# Fitting a helical minibinder to FliJ

A helical surface offers a binder little to reach into. At this site on the flagellar protein FliJ from Sphingorhabdus, leucines, isoleucines and small alanines lie among arginines, serines and asparagines. The chemical problem is to cover the nonpolar side chains closely without stranding the polar groups beside them.

Target sequence: MMANAQRWQRILKVRAVQRQMAELQLHRCEKELRNLTDLRDRISAIRAAAQISVGTENGLMLRSVCELSSRLDSAQRALAAPRQNAQDARNRQQQVVVAARQRETAIEKLAANGAAQDAKHAADRQSRAAIFRKTNKSERMS

Starting binder, 67 residues: SLAELERQLRETLAVLYEEERNIADDDDDDDDDDDDDAREAYSILQRLVRALSSFLREIERYRARNA

Here is the predicted structure of the unmutated complex.
Amino acid sequence: MMANAQRWQRILKVRAVQRQMAELQLHRCEKELRNLTDLRDRISAIRAAAQISVGTENGLMLRSVCELSSRLDSAQRALAAPRQNAQDARNRQQQVVVAARQRETAIEKLAANGAAQDAKHAADRQSRAAIFRKTNKSERMS
Amino acid sequence: SLAELERQLRETLAVLYEEERNIADDDDDDDDDDDDDAREAYSILQRLVRALSSFLREIERYRARNA
């Protein structure tokens, strides 16, 4: 009776750990993507500030500001591939998490079916035991 | 406006130094040969820090000449 439910619960525990590990890895992928996105956005802010300075510094440091702007543009372009790769890694890991959740759900269903069967068998045995006790008590009274 | 650019540079450098330190201080510091994307991103970060630091020193020298 309890062996079916216990077996499914052991399998379910393994699947839950696998899902949790996949979710932890997804969190790491999302952190990496956020870090690269934040770096891109900060470069954009500096480029905007550099553009304003070009308009107001009237040649004082114009060459140096333009060189910085060029280097920032180059860095921003170079971030595109690492950021896209981080996005793709996050998307792939998201599918791993979905698959792990589906495997866990399938085992949950099997465990629920086994528990229902165990409960039915236990109820049947308790009904037989109660009938047996009632029969013995009735004989004593007579 | 040069002051605003300097402020943005200093703020960005502070963030980048913290990011660089976090990468260096992680307990996963010896598996460098297999992760080309992480190494590329770290290389970009380092080059950006050097470029921003160099430009900040130019601003400081320019101000010293005009003091």

Every structure and every verdict on binding here is computed, and none has been measured. A script chooses the substitutions, and each variant is built on the running best and compared with it.

## The binder's second helix

The first variant is Asp37→Asn, at the end of a long run of aspartates in the binder. The starting design cannot be placed reliably on the target, so Asp37 has no known partners. Predicted affinity rises sharply, and this variant becomes the running best. In the complex that now takes shape, Asn37 rests against target Pro82 and Asn85 and hydrogen-bonds to Glu32, Asn85 and the backbone of Pro82. The amide keeps aspartate's size, drops its charge and can donate hydrogen bonds, which probably suits a spot beside a glutamate and a backbone carbonyl.

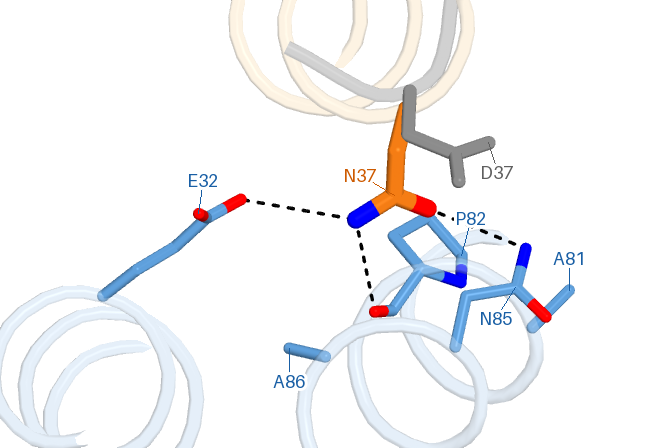
Asp37→Asn near target Glu32, Pro82 and Asn85, with the old side chain in gray, the new one in orange and target residues in blue. In every panel, a dashed line is a polar contact in that particular model; the discussion ignores those that don't recur across predictions.

Leu48→Trp enlarges a second-helix residue that lies against target Leu39 and Ile43. The substitution is predicted to diminish binding, and Leu48 stays. The binder adopts a different pose, with the tryptophan against target Ala50, Val54, Met61, Ser64, Val65 and Leu68. The indole may be too large for the leucine's place, and its many new contacts evidently do not compensate.

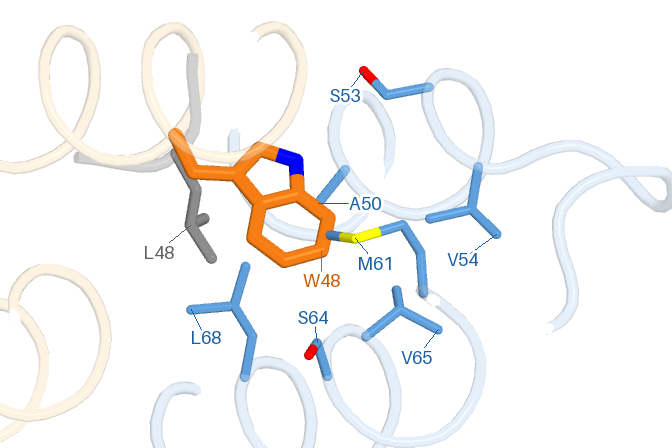
Leu48→Trp with target Ala50, Val54, Met61, Ser64, Val65 and Leu68, the old binder superimposed on the variant.

Glu40→Lys reverses the charge of a side chain that leans on target Pro82. Computed binding holds about level, and the running best is unchanged. Lysine only grazes the proline, suggesting that neither this contact nor its charge matters much.

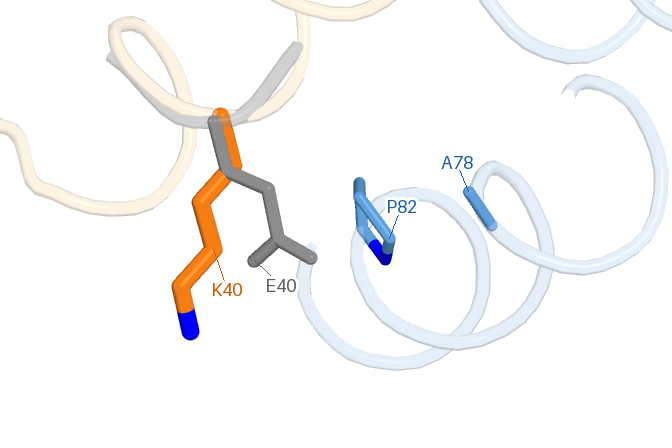
Glu40→Lys beside target Ala78 and Pro82.

Farther along the helix, Ser54→Tyr replaces a small residue that just brushes target Arg71. Computed binding goes down steeply, so the serine is kept. The tyrosine finds no lasting partner, while binder Leu9 loses target Leu68 and binder Ala51 loses Arg71. The ring may disturb how the helices seat, though the contacts do not show how.

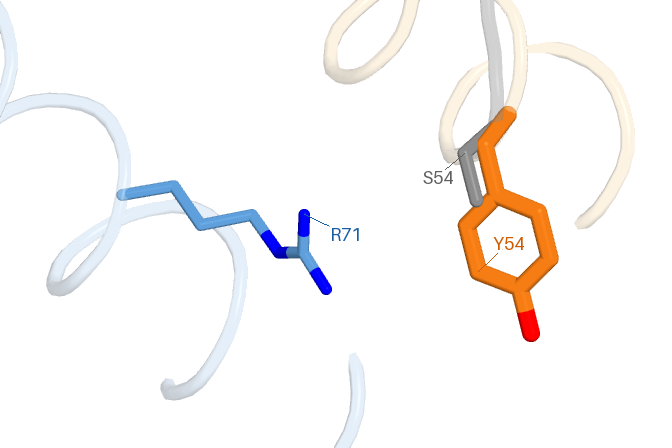
Ser54→Tyr near target Arg71.

## Both helices and the target's nonpolar patches

Thr12→Val/Ile44→Trp alters both binder helices. Thr12, on the first, meets target Arg42 and Ile46, while Ile44, on the second, covers Ala78 and Leu79. The pair is expected to hurt badly and is dropped. The binder no longer has a dependable placement, so there are no new contacts to read. Crowding by tryptophan is plausible, since valine is close to threonine in size, but the two effects cannot be separated.

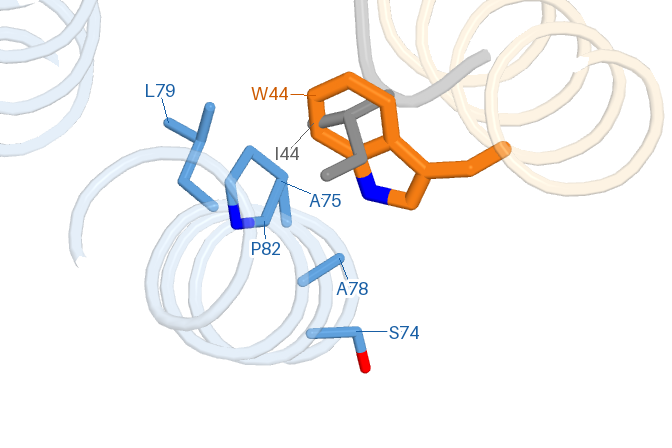
Ile44→Trp, one substitution of the pair, with target Ser74, Ala75, Ala78, Leu79 and Pro82.

Phe55→Ile changes the binder residue that spreads across target Met61, Ser64, Val65 and Leu68. This variant is predicted to bind far worse and is set aside. Again the model cannot settle on a complex. Isoleucine is also hydrophobic, so the likely problem is shape: a short, branched side chain cannot cover the patch as a flat ring does.

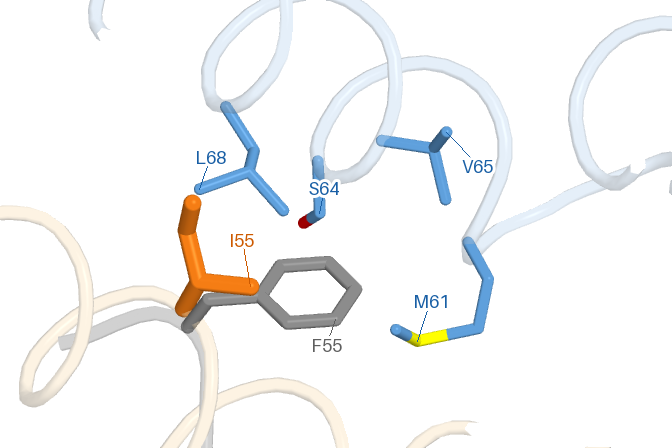
Phe55→Ile overlaid on the earlier design's pose, with target Met61, Ser64, Val65 and Leu68.

In Glu40→Tyr/Ile59→Met, the outgoing glutamate rests on target Pro82 and the outgoing isoleucine skims Met61. Predicted affinity hardly moves, and neither substitution is carried forward. Tyr40 still rests on the proline and Met59 still only skims Met61, as might be expected of positions at the rim of the interface.

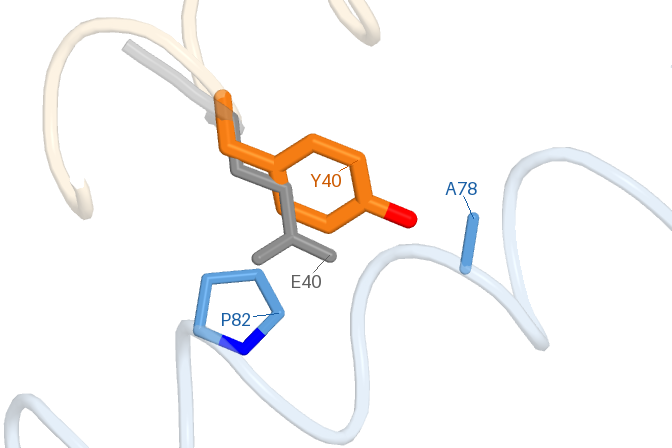
Glu40→Tyr, one substitution of the pair, beside target Ala78 and Pro82.

Phe55→Arg puts a long, charged side chain in place of the ring on target Met61, Ser64, Val65 and Leu68. Predicted affinity falls a long way, and the running best stands. Of those partners, arginine keeps only Leu68. Binder Glu19 gains a hydrogen bond to target Asn35, but the Leu9 contact with target Leu68 and the Ala51 contact with target Arg71 disappear. A flexible, charged chain seems a poor cover for this mostly nonpolar patch.

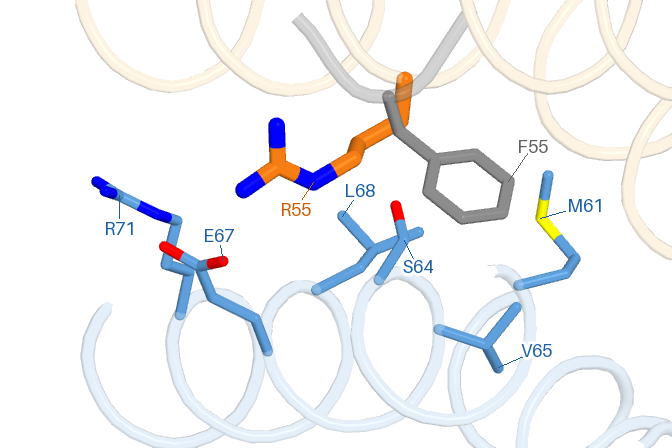
Phe55→Arg with target Met61, Ser64, Val65, Glu67, Leu68 and Arg71.

Ala41→Val/Phe55→His acts on two distant parts of the second helix. Ala41 has only a glancing contact with target Leu36, and Phe55 occupies the patch from Met61 to Leu68. Together the substitutions are predicted to boost binding, and the variant becomes the running best.

Val41 now sits against target Leu36 and Pro82, apparently filling room that alanine leaves empty. His55 keeps a flat ring on Ser64, Val65 and Leu68 and adds a hydrogen bond to Ser64, although it lets go of Met61. Binder Ser1, Leu2 and Leu9 also lose their respective contacts with target Ser53, Met61 and Leu68. Either substitution, or both, could account for the predicted gain.

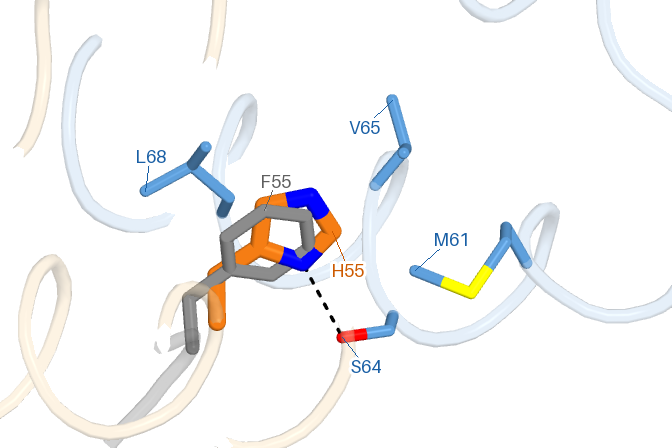
Phe55→His, one substitution of the pair, with target Met61, Ser64, Val65 and Leu68.

## The binder's first helix

Leu9→Phe enlarges a binder residue that now leans on target Ile46. Computed binding goes down, and the leucine remains. The ring leaves Ile46 for Ala49, Ala50 and Leu68, and other contacts shuffle. Binder Leu5 moves from target Ala50 to Ser53, Leu45 replaces Leu48 against target Leu39, and Thr12 loses target Arg42 while Glu19 forms a salt bridge to it. The added bulk probably nudges the binder out of a better fit.

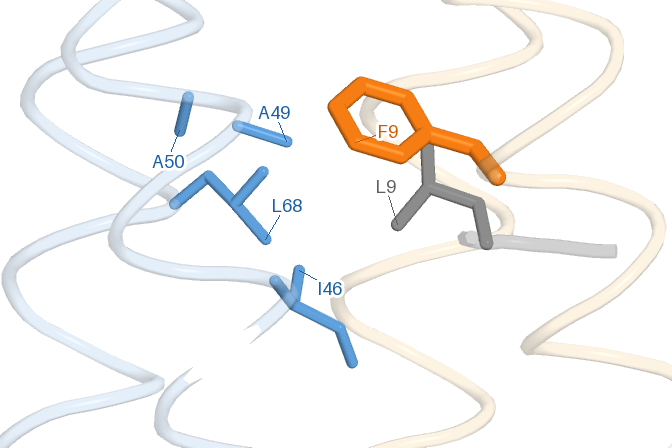
Leu9→Phe among target Ile46, Ala49, Ala50 and Leu68.

Val15→Tyr replaces a binder side chain lying against target Arg42. The variant is predicted to bind about as well as the running best, which keeps its valine. Tyrosine holds on to Arg42, reaches Leu39 and hydrogen-bonds to the backbone of Asn35. Binder Asn37 and Arg47 gain hydrogen bonds to target Glu32 and Ser74, respectively, and Leu45 meets target Leu39. The contacts do not explain why these additions bring no predicted benefit.

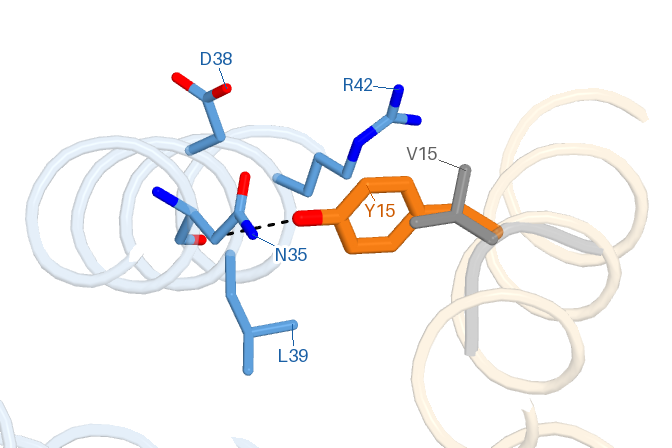
Val15→Tyr with target Asn35, Asp38, Leu39 and Arg42.

## Around target Leu79 and Pro82

Asn37→His/Ile44→Thr changes the binder's hydrogen-bond partner for target Asn85 and the Pro82 backbone, along with its cover for Ala78 and Leu79. The pair is expected neither to help nor to hurt appreciably, and it is not adopted. His37 lies against Ala81, Pro82 and Asn85 without those hydrogen bonds, while Thr44 touches Ala75 and Leu79. Unless opposing effects cancel, the bonds are dispensable, and the earlier predicted gain at position 37 may owe more to removing aspartate's charge. Threonine, compact and branched like isoleucine, appears to fit at 44.

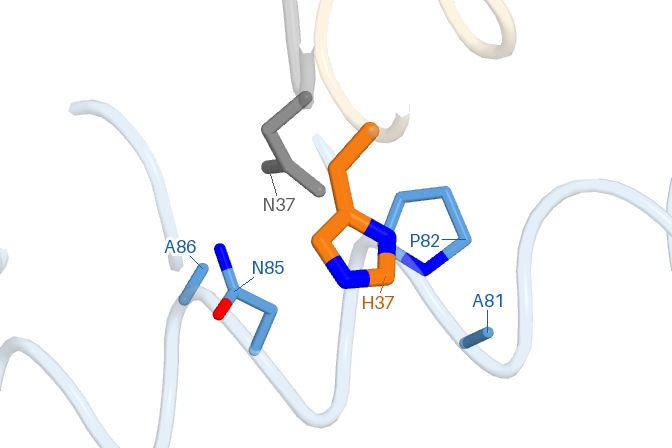
Asn37→His, one substitution of the pair, with target Ala81, Pro82, Asn85 and Ala86.

Asp33→Pro falls within the binder's aspartate run, where the second helix begins and the old residue has no persistent target partner. Computed binding is essentially unchanged, and Asp33 stays. Proline makes no lasting contact either. It often disrupts helices, but is probably tolerated this close to the start of one.

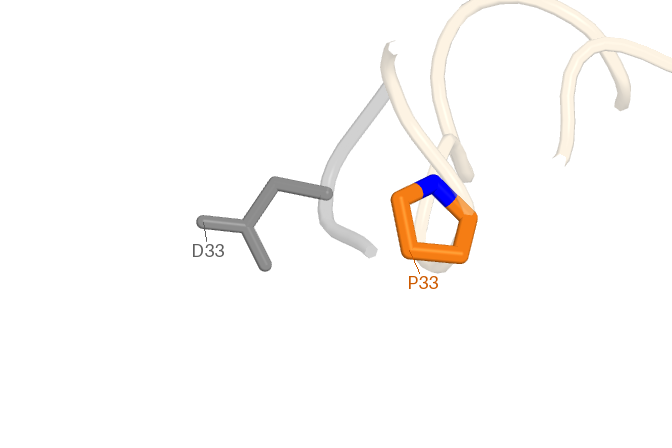
Asp33→Pro in superimposed binder models, with no target residue near enough to draw.

Ile44→Tyr, made alone, swaps the branched side chain on target Ala78 and Leu79 for an aromatic one. It is predicted to diminish binding severely and is discarded. Tyrosine keeps both partners, adds Ala75 and hydrogen-bonds to that residue's backbone. Elsewhere, binder Leu2 reaches target Met61, Gln8 reaches target Ile46, and Glu58 trades its packing against target Ser64 for a hydrogen bond, while Ala51 loses target Arg71. A large ring may wedge the helices apart here, which would also fit the tryptophan and threonine variants.

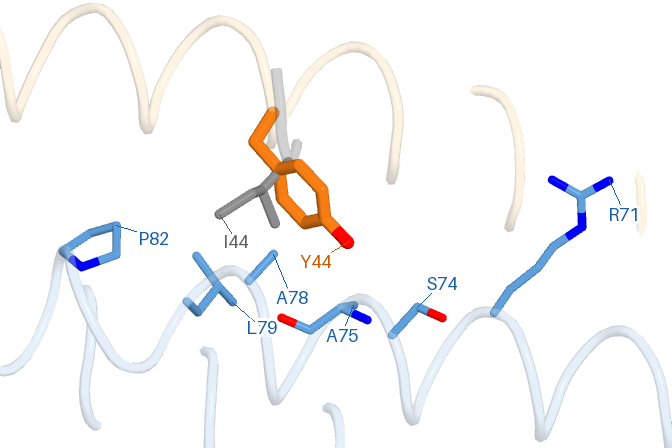
Ile44→Tyr with target Arg71, Ser74, Ala75, Ala78, Leu79 and Pro82.

## The edges of the interface

Asn22→Glu adds a charge to the binder's first helix, where asparagine has no regular contact with the target. Predicted affinity stays roughly where it is, and the running best is retained. Glutamate comes only fleetingly against target Lys31, and binder Leu16 picks up target Leu39. The opposite charges are probably too loosely paired to count.

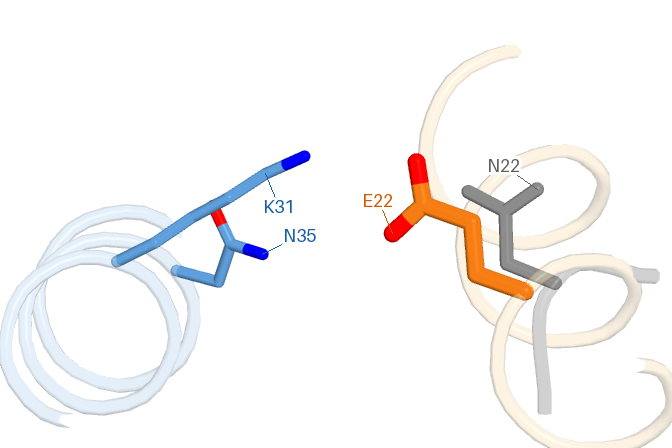
Asn22→Glu near target Lys31 and Asn35.

Arg50→Leu removes a second-helix charge that makes only marginal contact with target Arg71. The model predicts little difference in binding, so Arg50 is kept. Leucine's contact is just as marginal, suggesting that the two arginines are too far apart to repel much.

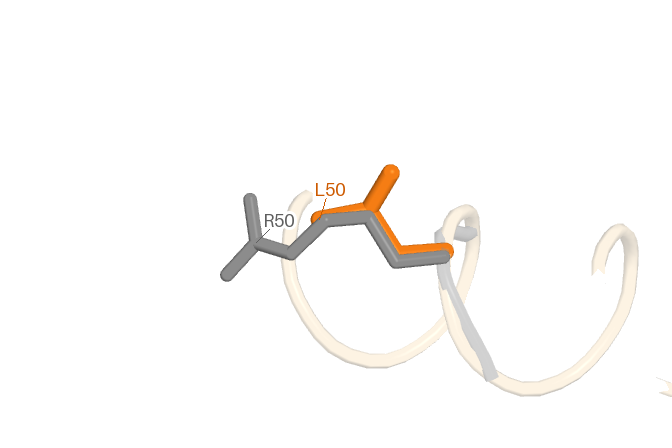
Arg50→Leu, with no target residue close enough to be shown.

Glu40→Val places a small nonpolar side chain where glutamate meets target Pro82. Computed binding is again about the same, and the substitution is not taken up. Valine touches the same proline. With lysine and tyrosine also tolerated, this position seems largely indifferent to side-chain chemistry.

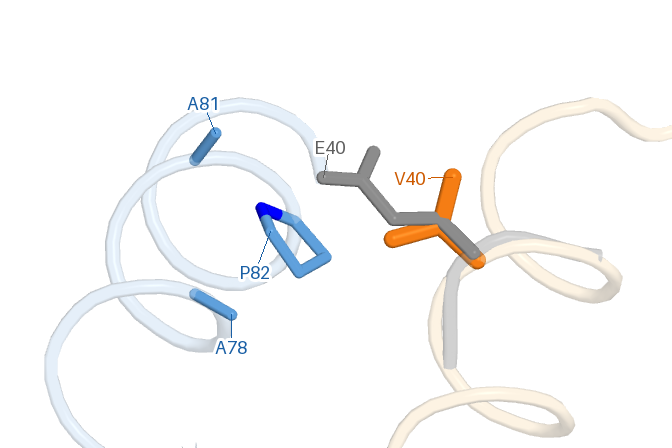
Glu40→Val beside target Ala78, Ala81 and Pro82.

## The whole interface

The best design overall carries Asp37→Asn/Ala41→Val/Phe55→His. It is predicted to bind far better than the start, and its interface is modelled with confidence.

Final binder: SLAELERQLRETLAVLYEEERNIADDDDDDDDDDDDNAREVYSILQRLVRALSSHLREIERYRARNA

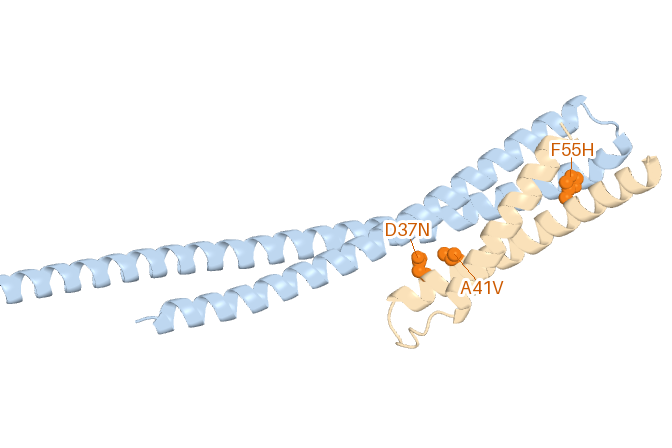
The final complex, with the target in pale blue, the binder in pale orange and the side chains that differ from the start as orange spheres.

The predictions favor a binder that lays both helices along FliJ. On the first, Leu5 meets target Ala49 and Ala50, Leu9 and Thr12 meet Ile46, and Thr12 and Val15 meet Arg42. On the second, Val41 meets target Leu36 and Pro82, Ile44 meets Ala78 and Leu79, and Leu48 meets Leu39, Ile43 and Ala75. Binder Ala51, Leu52, Glu58 and Tyr62 extend the seam to target Arg71, Ile46, Ser64 and Met61, respectively, though none is tested by substitution.

At binder position 37, the predictions favor an uncharged polar residue over aspartate. They favor a compact branched side chain at 44, leucine at 9 and 48, and small serine over tyrosine at 54. Position 55 appears to need a flat ring against target Ser64, Val65 and Leu68, with histidine, alongside Val41, doing best. Positions 22, 33, 40, 50 and 59 tolerate the changes tried, as does 15. The choices to avoid are isoleucine or arginine at 55 and aromatic bulk at 9, 44, 48 or 54, which is expected to hurt even where it makes new contacts.